# Side-chain substitutions in a minibinder for a molybdopterin binding protein

The target is an oxidoreductase molybdopterin binding protein from Natrialbaceae, possibly a single domain of it.

Target sequence: MADGDLRVPSLSSSIRLVGEETTTVDGDSLASLPLQERECEIVCATGDRYTETWYGVPVLELLERASVPPETTHLLVVSGDGYRACVAVETALEGLLALGKNGRPLADASDYETRFVAVGADGPRTVKDVGRIEAMTLEPGEDPEAYELGVESAPESESEPVSTPTAEAPSPDDAA

Starting binder: NMTKQEKKLEFARKILYSLSKRILAENGLLTEENLKELKEFFKELRKDPSVKDPYDVFIRVKKFLERVISR

Predicted structure:
Amino acid sequence: MADGDLRVPSLSSSIRLVGEETTTVDGDSLASLPLQERECEIVCATGDRYTETWYGVPVLELLERASVPPETTHLLVVSGDGYRACVAVETALEGLLALGKNGRPLADASDYETRFVAVGADGPRTVKDVGRIEAMTLEPGEDPEAYELGVESAPESESEPVSTPTAEAPSPDDAA
Amino acid sequence: NMTKQEKKLEFARKILYSLSKRILAENGLLTEENLKELKEFFKELRKDPSVKDPYDVFIRVKKFLERVISR
Repeated sequence: MADGDLRVPSLSSSIRLVGEETTTVDGDSLASLPLQERECEIVCATGDRYTETWYGVPVLELLERASVPPETTHLLVVSGDGYRACVAVETALEGLLALGKNGRPLADASDYETRFVAVGADGPRTVKDVGRIEAMTLEPGEDPEAYELGVESAPESESEPVSTPTAEAPSPDDAA
Repeated sequence: NMTKQEKKLEFARKILYSLSKRILAENGLLTEENLKELKEFFKELRKDPSVKDPYDVFIRVKKFLERVISR
């Protein structure tokens, strides 16, 4: 493994950071941000464990740039394709906006350029191709999963669409 | 005034103090005694020269909370 510079790849799009201010990071601004490496043990749904060494921008750096309010309880991390995870801030604060893994840019080894990763986050909450990170302050007892539309299989509602009016039971003739 | 690094440390302390209060409250542990202990913890943290970056702040706060919650 080369000990050379950790590369910051060009990004296909910018990433919006939404706190008290909305700001963006793109390829040029990422090149000016500190990078850190962190080893994270990943526990798969199968129970297998493995350690990856990620590098990227610490989440704390991003939150500071967006002047995130101190009362923030969660981060909504949204991919460019609309996938979202609502991550408790205490989990996210150990995290990175990862640009690479094991010394190699993600863009070189995968079909995504960035990944939000954090120690203690389960797989659904490590978001690929991050497009937006937004600070949220949820009320006590609010369910963060309510903000993750499409994270799980969304059940289709076959109950009533909007008010189709009146359904009287049809007559027996109508049954065929 | 404050350096760029000192601003980052202060940001981390502010967000982590707020987080600590919420975590204690969620566990039914935000008593006046624990709040006093939390305030003292952050005062000592601000004075500690071994705290060099925001991640150091996070780790110290995490350990403090684990200790209080496990009582």

Every structure and outcome here is a computer prediction, not a laboratory measurement.

## 1. Arg46Lys

The binder's Arg46, in helix 2, makes no lasting contact with the target. With Arg46Lys in place, the binder is predicted to bind better, and this mutant becomes the working design. Lysine keeps the positive charge and also stays clear of the target, so the contacts don't explain the gain.

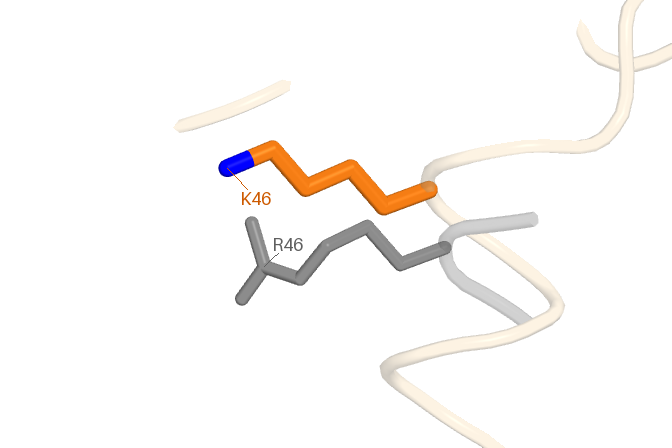
Arg46Lys, with no target residue near enough to draw; in close-ups the old side chain is gray, the new one orange and target residues blue. The close-ups each come from a single predicted structure, whose polar contacts are dashed; the discussion ignores those that don't recur across predictions.

## 2. Leu16Asp

Leu16, in the binder's helix 1, rests against target Leu93. Predicted affinity goes down with Leu16Asp, and the substitution is dropped.

Aspartate only grazes Leu93, while the binder's Arg22 trades its hydrogen bond to the backbone of target Thr72 for a salt bridge with target Glu90. A short, charged side chain is probably a poor partner for a greasy leucine.

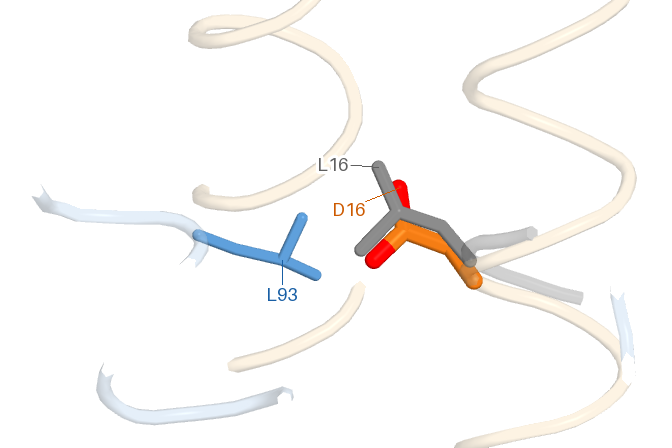
Leu16Asp beside target Leu93.

## 3. Tyr55Leu

Tyr55, in the binder's helix 3, lies against target Arg38. For this binder, Tyr55Leu is predicted to hinder binding, so tyrosine stays.

Leucine just brushes target Gln36 and Arg38, although the binder's Phe11 picks up target Leu60. Losing the ring's contact with arginine may be the cost in this setting.

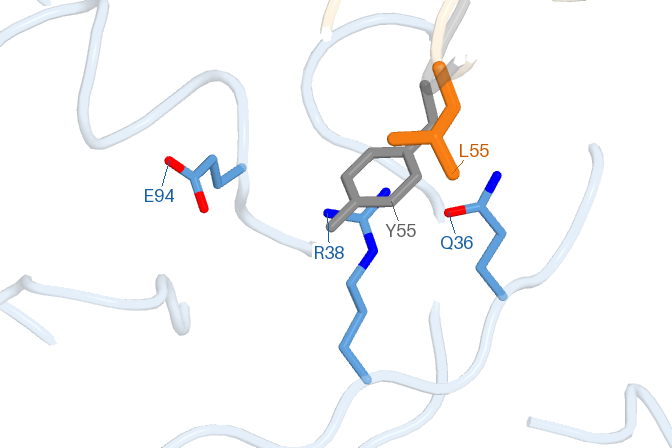
Tyr55Leu with target Gln36, Arg38 and Glu94.

## 4. Lys14Tyr, Leu16Gly and Tyr55Gln

The binder's Lys14 touches target Pro70, Leu16 touches target Leu93, and Tyr55 touches target Arg38. With all three substitutions, the binder is expected to bind far worse, and the working design stands.

The mutant has no reliable placement on the target, so there are no new contacts to read. Glycine removes a hydrophobic side chain and tends to loosen helices, but any of the three could be responsible.

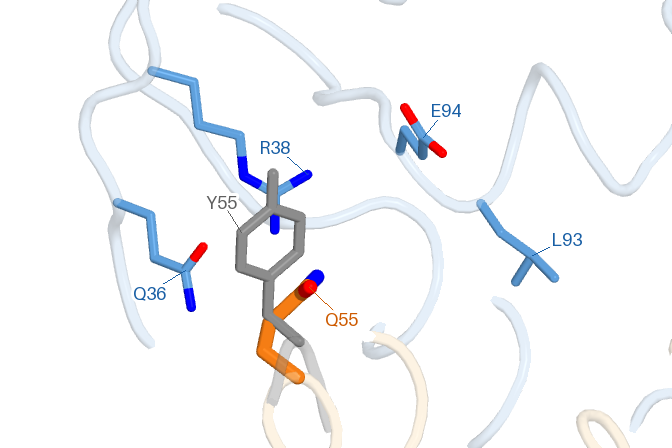
Tyr55Gln with target Gln36, Arg38, Leu93 and Glu94.

## 5. Ile15Phe

Ile15, in the binder's helix 1, contacts only target Pro70. Predicted affinity rises with Ile15Phe, which joins Lys46 in the working design.

The ring reaches target Leu63 and Val89, in helices, and the loop residues Val68, Pro69, Pro70 and Thr72. The binder's Phe11 adds target Ser67, while its Lys14 and Leu19 let go of target Pro70 and Glu90, respectively. Phenylalanine seems to fill a largely hydrophobic pocket that isoleucine only skirted.

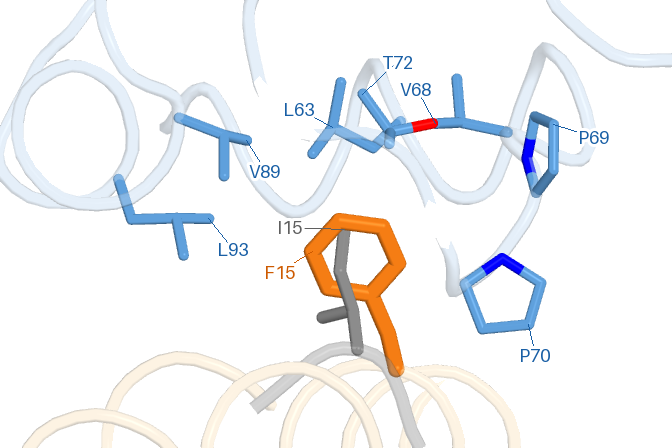
Ile15Phe among target Leu63, Val68, Pro69, Pro70, Thr72, Val89 and Leu93.

## 6. Pro54Met, Tyr55Leu and Ile59Met

In the binder's helix 3, Pro54 touches target Leu60, Tyr55 now lies against target Gln36 and Arg38, and Ile59 has no regular partner on the target. Together, the substitutions are predicted to help binding, and all three are carried forward.

Met54 stretches along target Leu60, Glu61 and Glu64. Leu55 keeps Gln36, Met59 stays off the target, and the binder's Leu19 regains target Glu90. Methionine's longer reach at 54 is a plausible contributor, especially as Tyr55Leu alone fared worse in an earlier background, but this mutant cannot divide the credit.

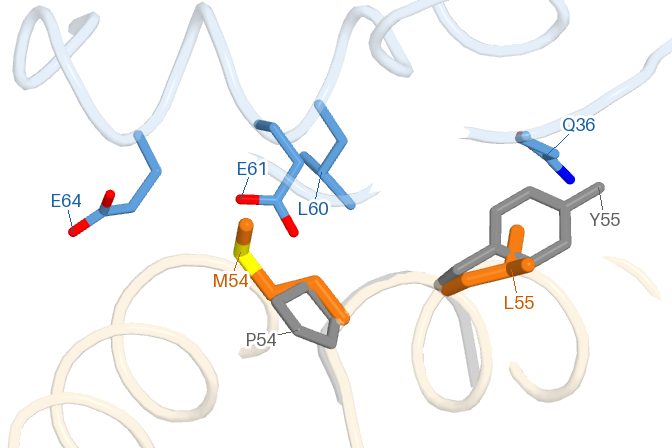
Pro54Met and Tyr55Leu with target Gln36, Leu60, Glu61 and Glu64, the old binder laid onto the new pose.

## 7. Lys21Ile, Met54Gln and Leu55Tyr

The binder's Lys21 is off the interface, Met54 covers target Leu60, Glu61 and Glu64, and Leu55 meets target Gln36. With these substitutions in place, the modelled binding is weaker, and none is kept.

Ile21 remains off the target. Gln54 retains Leu60 and Glu61 and hydrogen bonds to the Glu61 backbone, but loses Glu64. Tyr55 recovers target Arg38, and the binder's Phe11 gains Leu60. Nonpolar coverage at 54 may be worth more than a hydrogen bond, though the other substitutions cloud the comparison.

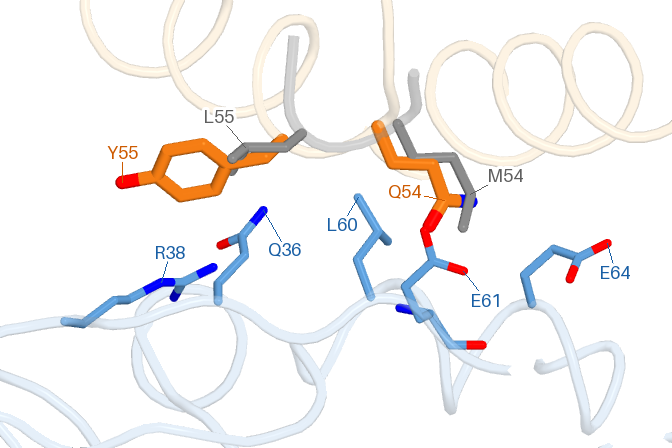
Met54Gln and Leu55Tyr with target Gln36, Arg38, Leu60, Glu61 and Glu64.

## 8. Phe15Tyr, Lys21Met and Ile23Val

The binder's Phe15 fills the pocket beside target Val68 and Pro70, Lys21 has no target partner, and Ile23 grazes target Glu90. Predicted affinity falls sharply for this combination, so it is set aside.

No dependable bound arrangement emerges. Tyrosine would bring a hydroxyl into a mostly nonpolar pocket, which makes it a suspect, but it is not tested alone.

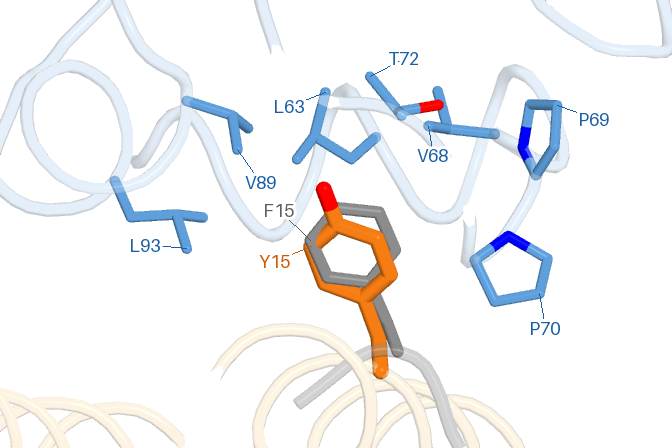
Phe15Tyr among target Leu63, Val68, Pro69, Pro70, Thr72, Val89 and Leu93.

## 9. Tyr17Trp, Ile23Leu and Phe58Leu

The binder's Tyr17 makes no sustained target contact, Ile23 brushes target Glu90, and Phe58, in helix 3, sits on target Leu93 and Glu94. This set is predicted to hinder binding greatly and is discarded.

Trp17 stays off the target, Leu23 settles against Glu90, and Leu58 holds only Leu93. The binder shifts: its Phe15 gains Leu93 and its Lys62 hydrogen bonds to the Glu90 backbone, but Met54 loses target Glu61 and Glu64, and Leu55 loses target Gln36. The ring at 58 may help seat helix 3, although its role is not isolated.

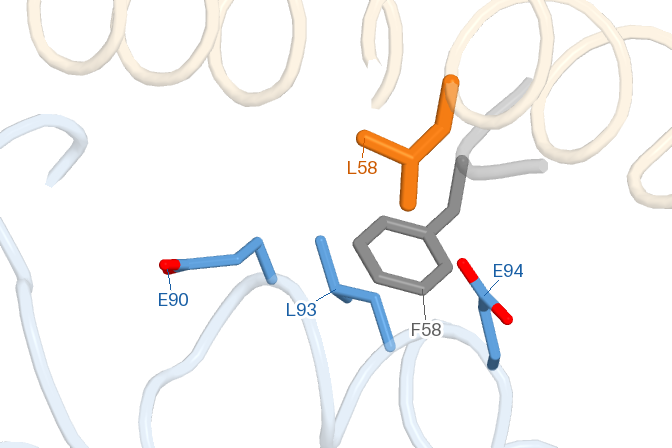
Phe58Leu with target Glu90, Leu93 and Glu94, the old binder laid onto the new pose.

## 10. Phe15Trp, Lys21Asn and Glu26Arg

The binder's Phe15 occupies the hydrophobic pocket, Lys21 is clear of the target, and Glu26 sits near the like charge of target Glu90. With these three substitutions, the binder is expected to bind much worse, and the working design is unchanged.

Trp15 keeps the pocket contacts, adds target Leu93 and hydrogen bonds to the backbone of target Val68 and Pro69. Neither Asn21 nor Arg26 engages the target. The binder moves, and although its Leu19 gains target Val89, Ser18 loses its hydrogen bond and packing with target Pro70, and Met54 leaves target Leu60. The larger ring may make its contacts by displacing the rest of the binder, though the other substitutions could share the blame.

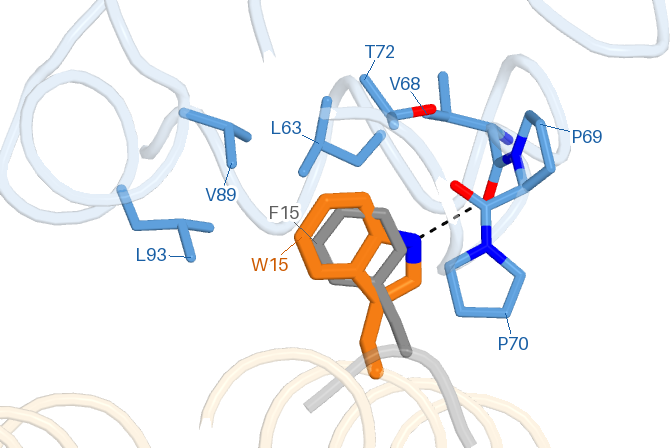
Phe15Trp among target Leu63, Val68, Pro69, Pro70, Thr72, Val89 and Leu93.

## 11. Lys39Leu, Met54Tyr and Leu55Phe

The binder's Lys39, in helix 2, is off the interface, while Met54 lies along target Leu60, Glu61 and Glu64, and Leu55 touches target Gln36. Predicted affinity drops steeply, and the mutant is not kept.

Leu39 makes no regular target contact, Tyr54 keeps methionine's partners, and Phe55 only skims Gln36 and target Arg38. The binder's Lys62 stops packing against target Glu94. Adjacent rings may fit awkwardly here, but these modest contact changes hardly explain so large a loss.

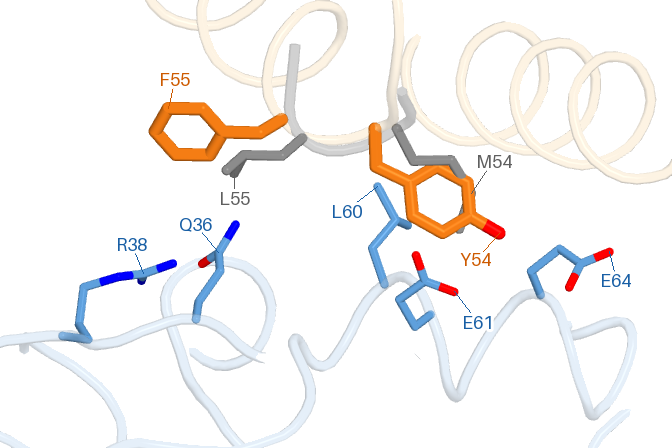
Met54Tyr and Leu55Phe with target Gln36, Arg38, Leu60, Glu61 and Glu64.

## 12. Leu55Ser

The binder's Leu55 leans on Gln36, in a target strand. Leu55Ser is predicted to leave binding about the same, and the working design keeps leucine.

Serine hydrogen bonds to Gln36, perhaps making up for the lost packing. With Met54 next door, position 55 apparently does not need a large hydrophobic side chain.

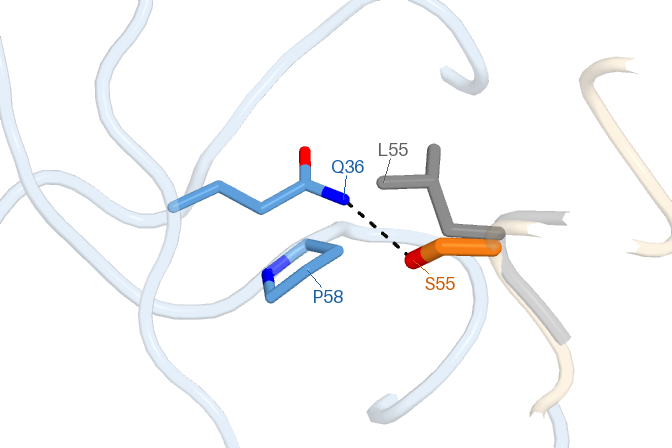
Leu55Ser with target Gln36 and Pro58.

## 13. Phe11Ile

Phe11, in the binder's helix 1, spreads over target Leu63, Glu64, Ser67 and Val68. With Phe11Ile in place, the modelled binding is weaker, so phenylalanine stays.

Isoleucine retains only Ser67, and the binder slides. Its Gln5 hydrogen bonds to target Glu64, and its Lys8 swaps a salt bridge with target Glu61 for one with target Glu21 and a hydrogen bond to the backbone of target Arg65. Binder Phe15 loses target Pro69, and binder Glu26 moves away from target Glu90. The new polar contacts apparently cannot replace a broad ring on Leu63 and Val68.

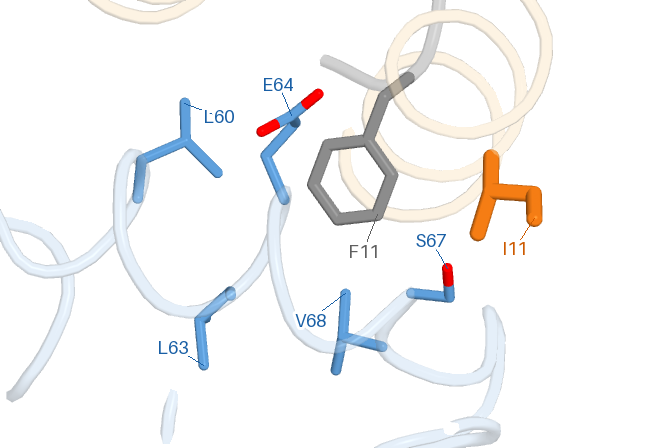
Phe11Ile with target Leu60, Leu63, Glu64, Ser67 and Val68.

## 14. Phe11Ser, Tyr17Asp and Arg22Phe

The binder's Phe11 covers target Leu63, Glu64, Ser67 and Val68, Tyr17 is off the target, and Arg22 hydrogen bonds to the backbone of target Thr72. Computed affinity is far lower with this trio, which is dropped.

The binder finds no convincing position on the target. Removing both the ring at 11 and the hydrogen bond donor at 22 plausibly takes away two anchors, and Asp17 may also contribute.

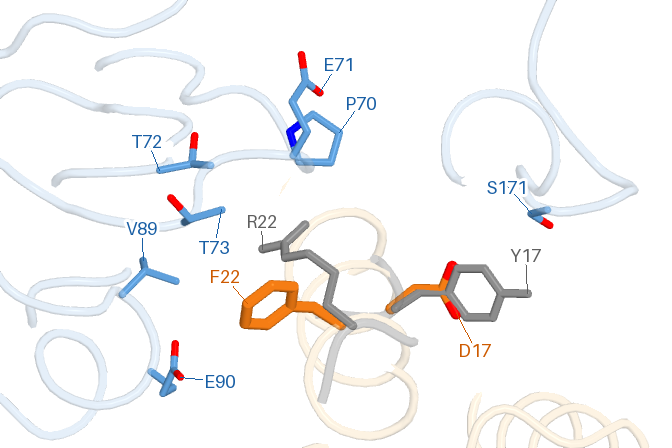
Arg22Phe and Tyr17Asp, laid onto the earlier design's pose, with target Pro70, Glu71, Thr72, Thr73, Val89 and Glu90.

## 15. Arg22Asn

Arg22 reaches from the binder's helix 1 to the backbone of Thr72, in the target loop. For this binder, Arg22Asn is predicted to hinder binding severely, and arginine stays.

Asparagine only brushes target Pro70 and Glu71, and the binder repositions. Its Leu19 gains target Val89, and its Val51 and Leu55 meet target Leu60, while Met54 loses Leu60 and target Glu61. Binder Glu26 also leaves target Glu90. Asparagine can donate hydrogen bonds, but is probably too short to make this one, and it lacks a positive charge to suit the acidic surroundings.

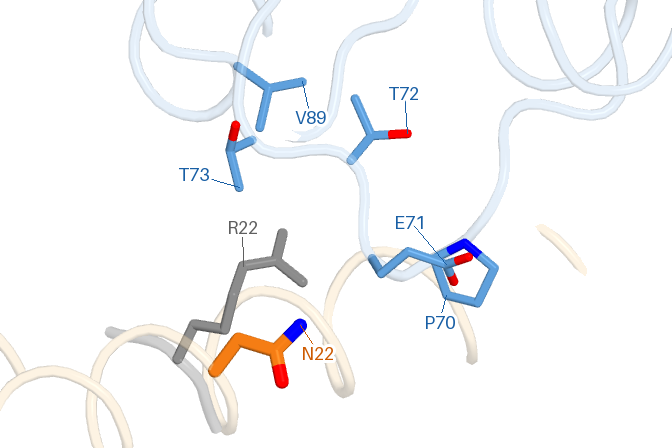
Arg22Asn with target Pro70, Glu71, Thr72, Thr73 and Val89.

## 16. Lys43Gln

Lys43, in the binder's helix 2, has no persistent target contact. With Lys43Gln in place, the binder is expected to bind about as well as before, and the substitution is not adopted. Glutamine stays off the target too, consistent with a polar swap away from the interface mattering little.

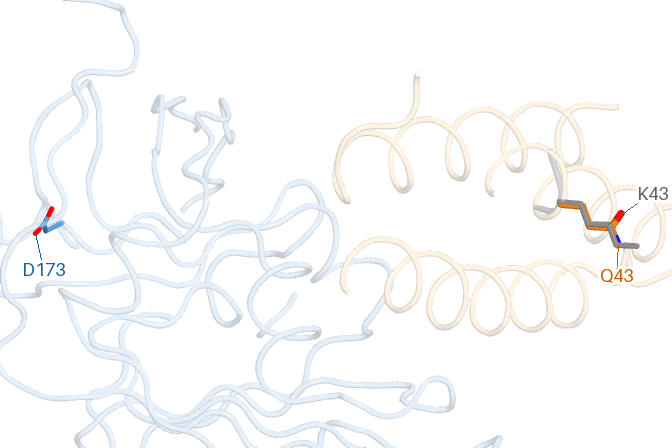
Lys43Gln with target Asp173.

## What the target wants

The best design is mutant 6, carrying Ile15Phe, Arg46Lys, Pro54Met, Tyr55Leu and Ile59Met. It is predicted to bind far better than the starting binder, with a confidently modelled interface.

Final binder: NMTKQEKKLEFARKFLYSLSKRILAENGLLTEENLKELKEFFKELKKDPSVKDMLDVFMRVKKFLERVISR

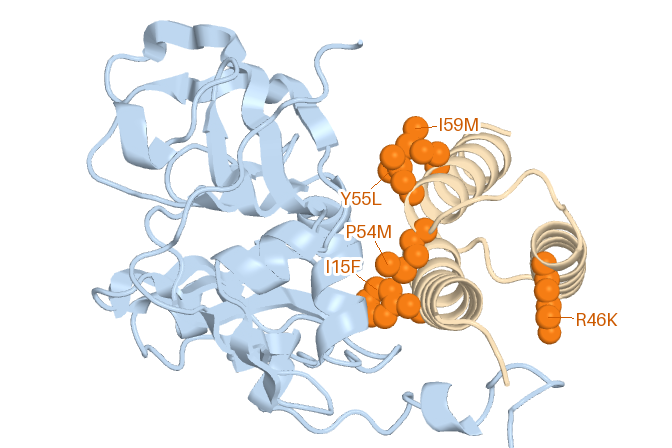
The final complex, with the target pale blue, the binder pale orange and side chains that differ from the start as orange spheres.

On the binder's helix 1, the predictions favor phenylalanines at 11 and 15, covering the hydrophobic surface around target Leu63, Val68, Pro70 and Val89. They also favor a long hydrogen bond donor, arginine, at 22 to reach the backbone of target Thr72, and a nonpolar residue at 16. Binder Lys8 adds a salt bridge to target Glu61 and binder Ser18 a hydrogen bond to the backbone of target Pro70, though neither is varied.

On helix 3, the favored design has a flexible, nonpolar Met54 along target Leu60, Glu61 and Glu64, and an aromatic Phe58 on target Leu93 and Glu94. Evidence for both comes from combined substitutions. Binder Lys62 pairs with Glu94, and position 55 accepts leucine or serine against target Gln36.

The predictions argue against losing the ring at 11, shortening 22 or putting aspartate at 16. Less certainly, they disfavor tyrosine or tryptophan at 15 and paired rings at 54 and 55. Extra contacts at one position offer little predicted benefit when the binder shifts and loses its other anchors.